# A minibinder for a bacterial MaoC-like dehydratase domain

The target, the N-terminal part of a bacterial MaoC-like dehydratase domain-containing protein: MVNTSRFIHELEPGDECAPLNYSVSAELNQQFLFAQEDFDKCYIEEINGRPPLVHPTILLQMAADTRSPSYKLAPGTGSILAKADEEFLQPVTIGTPLTVNWRVTGTYEKRGRHYHVMVAETTNDQGALVFRRTLHLTFNRRQRS

The starting 74-residue binder: MWDDIRVRLELDDGRVAIYASRGGEEYPVFVIDFDDDLDDDDLFELNEYFRFIYRLATGRVLVKFRERDRERER

Computed backbone of the complex, before any changes:
């Protein structure tokens, strides 16, 4: 049920977006350290042969719905992130291969808006879940009175 | 170090709120209240700023809990 042709708003519960495979370079990590003004040595130094840790906000950025290779927004529509929840489950080191999987888990109506609930799960190369994000998104057209 | 940390965003019409929790206890980190509810045009225009603030707030929460962990190890 992996989608490669439909607009994001056309997905139904049980449908998946195309997965993303990535790893974090030291250079990308450094960019986020500067953006966050967080230069803790755990993100910079190798300790006992272990590569430095990935700044966890990278996991959040790379789990955005827009990062899926199949993301496609219908013309004339916008995207609103109205609710999100993220869980940081275990640390990740620079260079570790990661996979992000997105799935639509539900839809609902609230105050005239149609929402898609999506779960993004990031796993490491041993299959362990390192990060989970739940997104509540609406893709309505801009309205004018 | 980061295990059991949750950060959540809730955009209600008229309010943007970010909460953090560890082990189930939740506290507000960032709240903006607007005078009036935001309409869809306002929400579309501002949503990228709310996503940016959310990422920064998440980073600050992570620093806070790391500092608490290190204090408890003393």
């Amino acid at each position: 049920m992996v989608n490669t042709s439909r607009f994001i708003h056309e997905l139904e519960p049980g449908d998946e977006c195309a997965p993303l495979n990535y790893s974090v370079s030291a250079e990308l990590n450094q960019q986020f350290l500067f953006a966050q003004e967080d230069f803790d040595k755990c993100y910079i130094e190798e300790i006992n042969g272990r590569p430095p840790l990935v700044h966890p906000t990278i996991l959040l950025q790379m789990a955005a719905d827009t990062r899926s290779p199949s993301y496609k927004l219908a013309p004339g529509t916008g995207s609103i992130l109205a609710k999100a929840d993220e869980e940081f489950l275990q640390p990740v080191t620079i260079g570790t291969p990661l996979t992000v999987n997105w799935r639509v888990t539900g839809t609902y109506e609230k105050r005239g808006r149609h929402y898609h609930v999506m779960v993004a799960e990031t796993t490491n190369d041993q299959g362990a879940l390192v990060f989970r994000r739940t997104l509540h998104l609406t893709f309505n057209r801009r309205q004018r009175s | 170090m980061w295990d059991d940390i949750r950060v959540r965003l809730e955009l209600d019409d008229g309010r943007v709120a970010i909460y953090a929790s560890r082990g189930g206890e939740e506290y507000p980190v960032f709240v903006i209240d607007f005078d009036d509810d935001l309409d869809d045009d306002d929400l579309f225009e501002l949503n990228e700023y709310f996503r940016f603030i959310y990422r920064l707030a998440t980073g600050r929460v992570l620093v806070k809990f790391r500092e608490r962990d290190r204090e408890r190890e003393r």

The site centres on target residues 78 to 88. The binder's first strand pairs with this stretch, while its helix runs past target I80, L81, P56 and F88. Every complex here is a computer model, so the outcomes are predictions rather than measurements.

Each variant is compared with the parent, the best design so far. Residues are the binder's unless marked as the target's.

## I to L at position 5, R to A at position 6

Q: Could these mutations weaken the interaction?

A: Yes, they likely do. Strand residue R6 loses its salt bridge to target D85, and position 5 its backbone hydrogen bond to target F88. Either loss could matter.

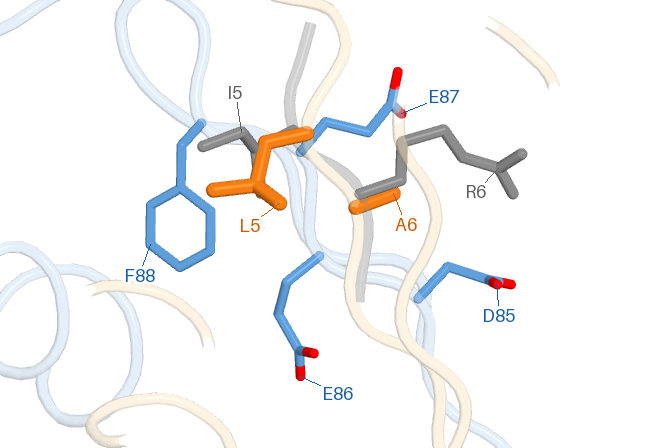
I to L at position 5 and R to A at position 6 near target D85 to F88, with old side chains gray, new ones orange and target residues blue. These views use one predicted model apiece and draw its polar contacts as dashes; the text goes by what most predictions agree on, which may be fewer bonds.

## V to A at position 7, R to L at position 70

Q: Should we worry about this pair?

A: Yes, binding is predicted to worsen greatly. A7 keeps its backbone bond to target E86, but leucine cannot replace helix residue R70's salt bridge to target D40. R6's bridge also disappears.

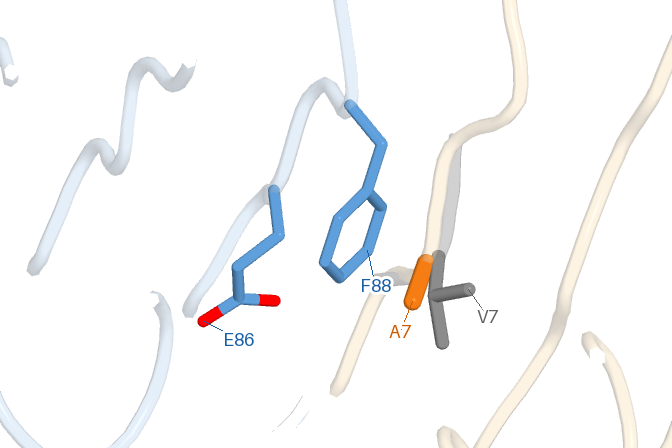
V to A at position 7, beside target E86 and F88.

## R to F at position 6, N to R at position 47

Q: Which binds more strongly, variant or parent?

A: The parent, by a wide predicted margin; the variant finds no reliable placement. Phenylalanine cannot form R6's salt bridge, and arginine may be too long where helix residue N47 hydrogen-bonds to target L81's backbone.

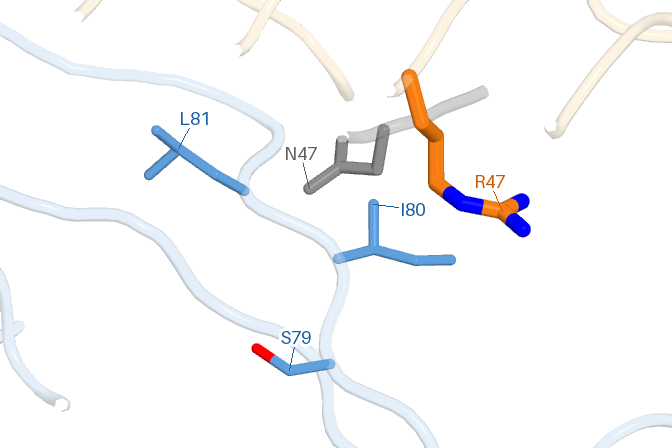
N to R at position 47, overlaid on the parent's pose near target S79, I80 and L81.

## D to R at position 3, L to F at position 62

Q: Would this variant hurt the binder's grip?

A: No, it should improve it. Loop residue R3 makes no lasting contact. On the helix, F62 meets target P56 and F88 as leucine did, and its larger ring may cover them better, though neither mutation is tested alone. This becomes the parent.

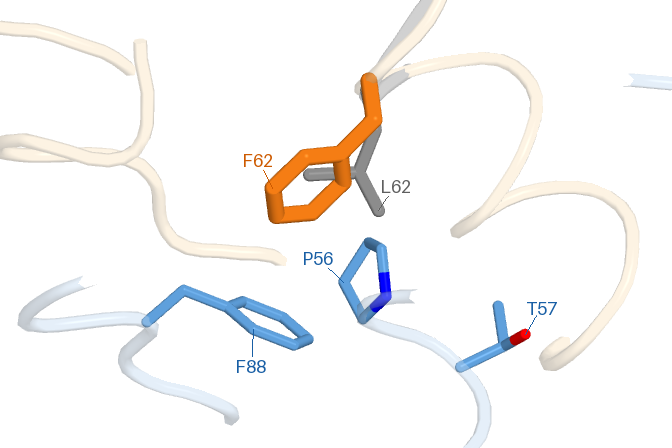
L to F at position 62, beside target P56, T57 and F88.

## D to A at position 40, Y to L at position 54

Q: Is this variant a stronger binder?

A: No, it is predicted to bind about as well. The helix loses D40's salt bridge to target R113 and Y54's hydrogen bond to target E86. New bonds, from T58 to target E86 and D4 to target F88, may compensate. The parent stays.

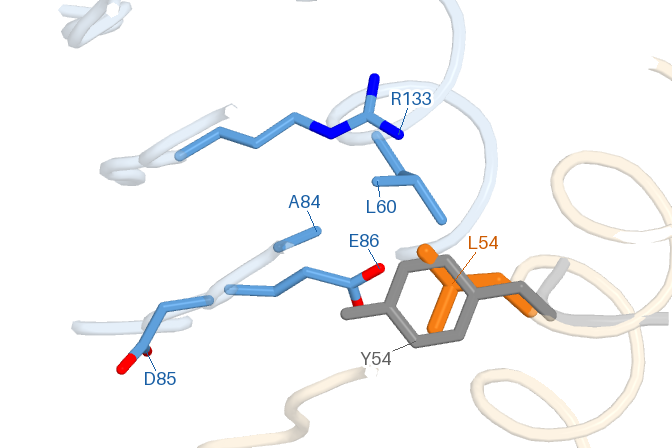
Y to L at position 54, near target L60, A84 and E86.

## R to Y at position 6, N to L at position 47

Q: Does this pair favour or disfavour binding?

A: It strongly disfavours predicted binding, and no convincing complex emerges. Tyrosine lacks the charge to pair with target D85, and leucine's side chain cannot hydrogen-bond to target L81.

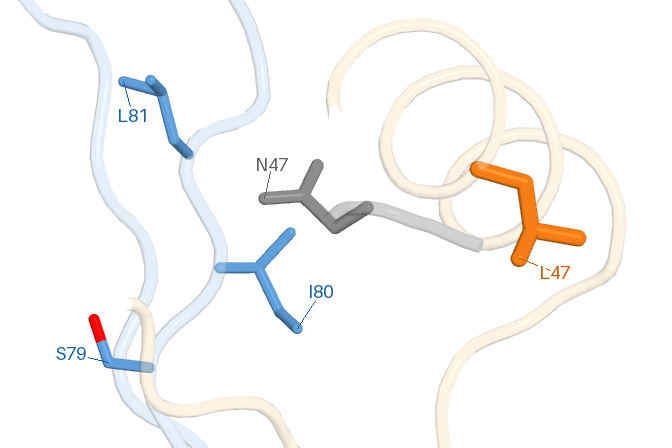
N to L at position 47, beside target S79, I80 and L81.

## R to I at position 51, L to T at position 56

Q: Could these helix mutations weaken the interaction?

A: Yes, the model suggests a severe loss, with placement uncertain. R51 hydrogen-bonds to target S79 and rests on target L81, while L56 only grazes the target. Isoleucine's lack of reach and polarity is a plausible cause.

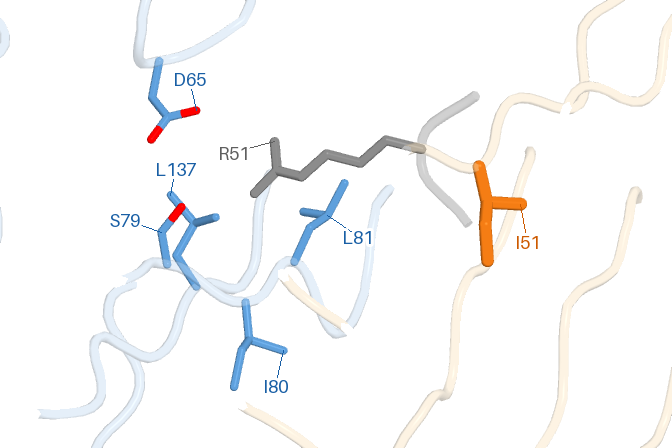
R to I at position 51, overlaid on the parent's pose near target D65, S79 and L81.

## I to L at position 5, R to G at position 6

Q: Is there reason for concern here?

A: Yes, binding is predicted to worsen. This time L5 keeps the backbone bond to target F88, which points toward position 6. Glycine gives up the bridge to target D85 and generally destabilises strands.

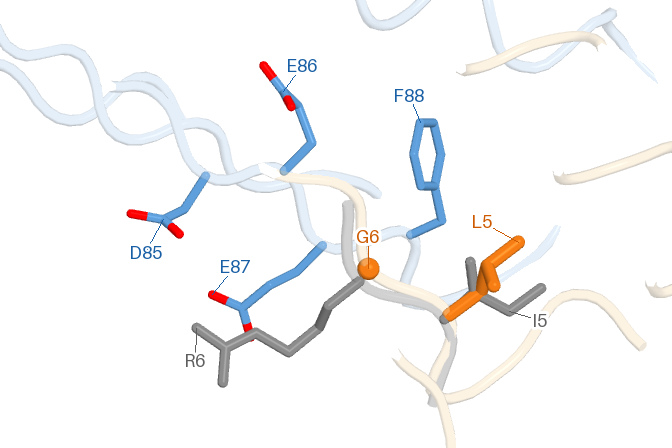
I to L at position 5 and R to G at position 6, along target D85 to F88.

## R to F at position 8, L to K at position 9

Q: How does this variant rank against the parent?

A: It appears far weaker, with no dependable binding position. In the parent's strand, R8 lies against target D85 and L9 against target L81. Removing a positive charge beside an acid and adding one beside a leucine could both hurt.

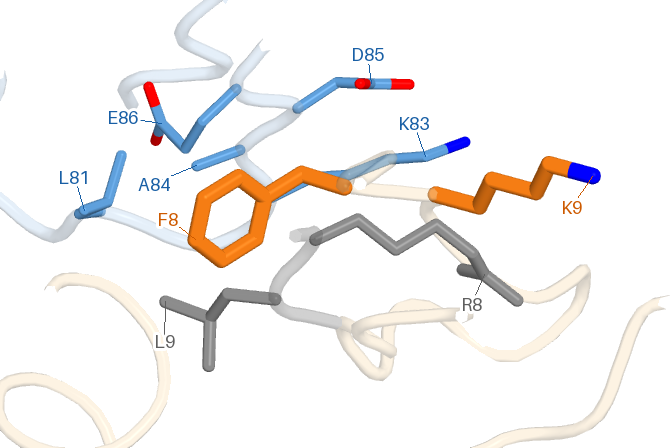
R to F at position 8 and L to K at position 9, overlaid on the parent's pose near target L81 and D85.

## W to L at position 2, D to N at position 4

Q: Would these mutations loosen the grip?

A: No, they should tighten it. Loop residue W2 gives up broad packing, including on target P56, F88 and P91. But where D4 only brushed the target, N4 forms backbone hydrogen bonds with target F88 and L89. Longer strand pairing may explain the gain, and both mutations carry forward.

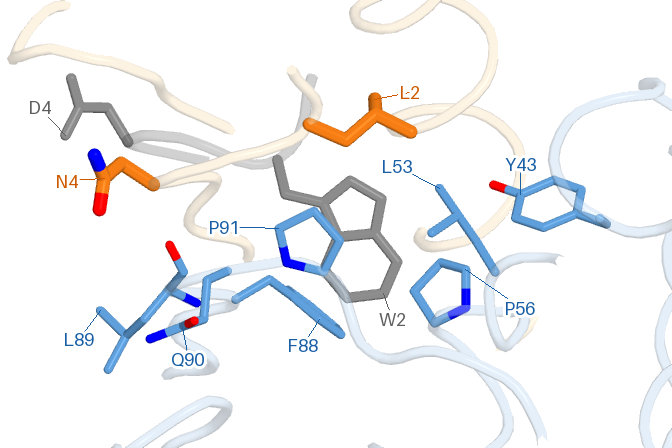
W to L at position 2 and D to N at position 4, near target P56 and F88 to P91.

## L to Q at position 43, R to K at position 55

Q: Does this variant bind more strongly?

A: No, it is predicted to be much weaker and is not placed with confidence. Glutamine puts a polar group where L43 meets hydrophobic target I80. Lysine keeps R55's charge but may not reproduce its fit at target Q36 and T57.

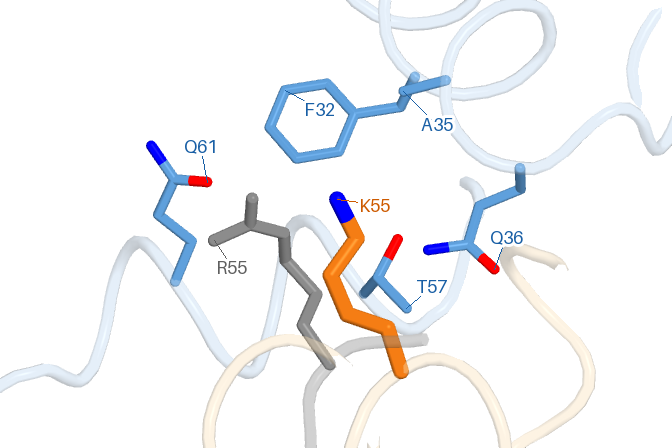
R to K at position 55, overlaid on the parent's pose near target Q36, T57 and Q61.

## L to Y at position 9, N to S at position 47

Q: Does this pair help or hinder binding?

A: Neither, by prediction, so the parent stays. Y9 spreads across target L81 to A84, though L11 loses its packing on target A82. Small, polar S47 preserves asparagine's hydrogen bond to target L81, which may explain the tolerance.

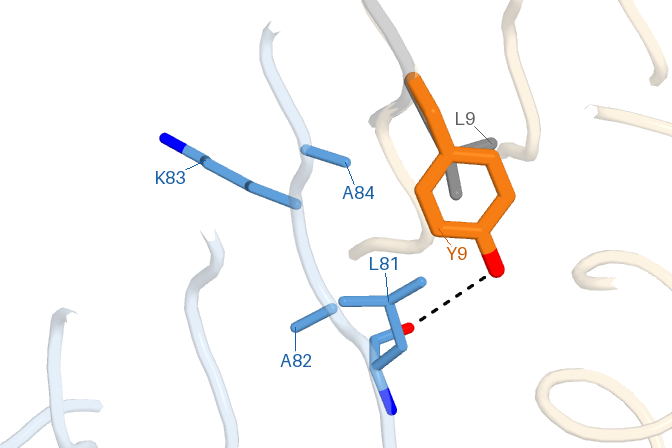
L to Y at position 9, against target L81 to A84.

## R to K at position 3, R to S at position 6

Q: Could this pair weaken the interaction?

A: Yes, it likely does. R3 now rests on target Q90 in the parent, but K3 only skims it. Serine, short and neutral, loses the bridge to target D85.

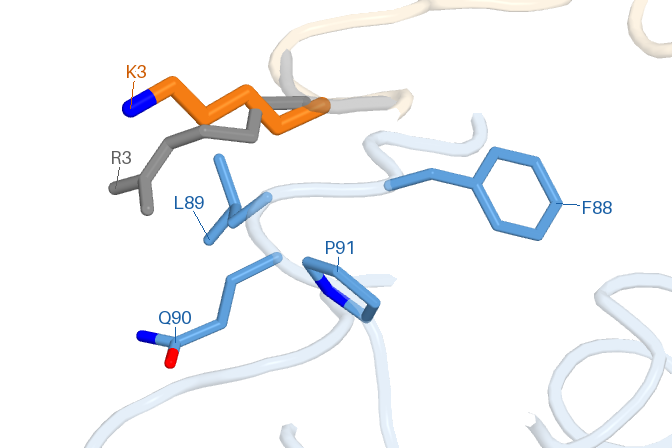
R to K at position 3, near target F88 to P91.

## L to M at position 9, F to E at position 44

Q: Should these mutations worry us?

A: No, predicted binding is about unchanged, and the parent stays. M9 keeps leucine's contacts. On the helix, E44 loses packing on target S79 and N140 but gains a salt bridge to target R142, perhaps an even trade.

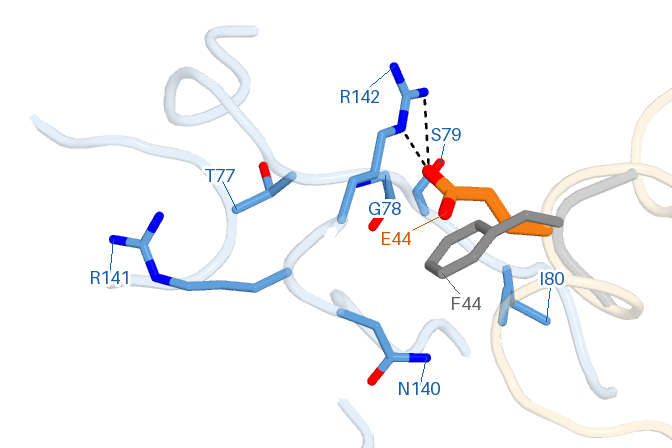
F to E at position 44, near target G78, I80 and R142.

## L to F at position 2, L to E at position 38

Q: Does variant or parent bind more strongly?

A: The parent is predicted to be far stronger, and the variant's placement is unreliable. Both loop leucines scarcely reach the target, so their contacts do not explain this.

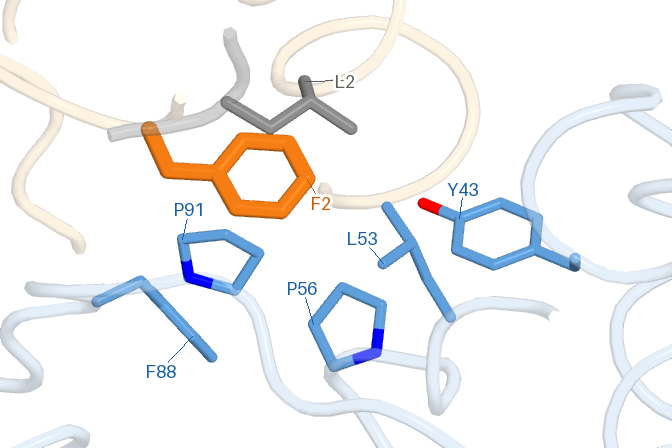
L to F at position 2, near target Y43, P56 and P91.

## M to I at position 1, R to Y at position 8

Q: Would this variant hurt the grip?

A: Yes, it should weaken it greatly, yet the contacts hardly change. Position 1 still grazes target P91, and Y8 still lies on target D85. Losing positive charge beside that acid is a possible reason.

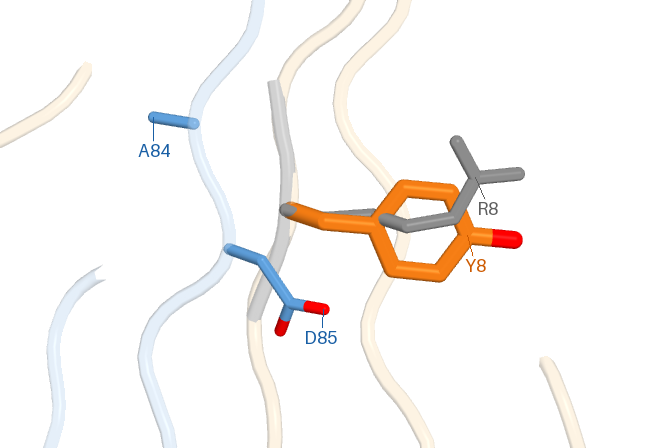
R to Y at position 8, beside target A84 and D85.

## I to M at position 5, R to H at position 6

Q: Is this a stronger binder?

A: No, it is predicted to be far weaker. M5 adds packing on target F88, but mostly neutral H6 offers target D85 a hydrogen bond in place of a salt bridge. N4 also loses its bond to target L89.

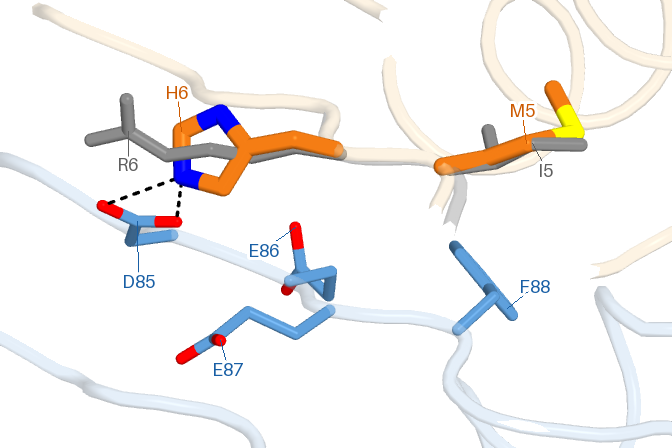
I to M at position 5 and R to H at position 6, along target D85 to F88.

## R to D at position 3, D to I at position 41

Q: Do these mutations favour binding?

A: They are predicted to disfavour it heavily, leaving no trustworthy complex. Position 3 reverses charge beside target Q90, and helix position 41 turns hydrophobic beside polar target Q143. These modest contacts hardly explain so large a loss.

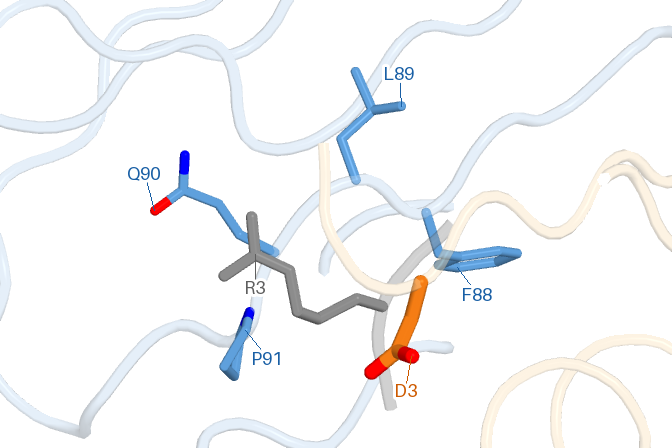
R to D at position 3, near target F88 to P91.

## What this target wants

The best design overall: MLRNIRVRLELDDGRVAIYASRGGEEYPVFVIDFDDDLDDDDLFELNEYFRFIYRLATGRVFVKFRERDRERER

It carries W to L at position 2, D to R at position 3, D to N at position 4 and L to F at position 62. Its modelled interface is confident, and its predicted binding is far better than the start's.

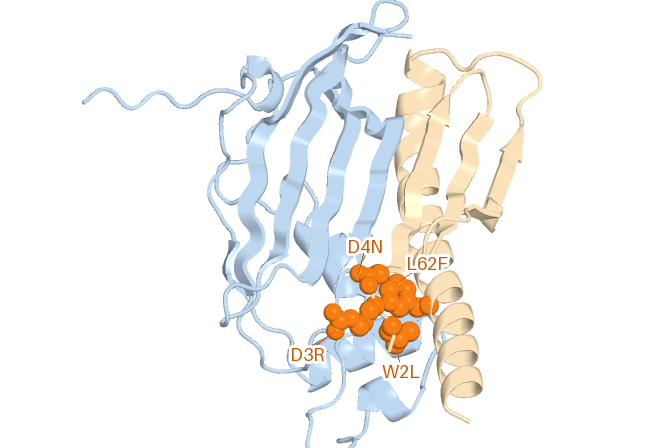
The final complex, with the target pale blue, the binder pale orange and side chains that differ from the start as orange spheres.

The predictions favour a binder strand, positions 4 to 11, paired with target A82 to L89, with arginines at 6 and 8 beside target D85. Position 9 accepts leucine, methionine or tyrosine against target L81.

On the helix, they favour hydrophobic L43 on target I80, F62 on target P56 and F88, and a small hydrogen-bonding side chain at 47. They also favour keeping R51, R55 and R70 for their contacts with target S79, Q36 and D40, respectively. Positions 40, 44 and 54 appear more forgiving.

Avoid replacing R6 or R8, since every variant that does so is predicted to bind worse, and be wary of lysine at 9 or arginine or leucine at 47. Because mutations come in pairs, each single-position preference remains an inference.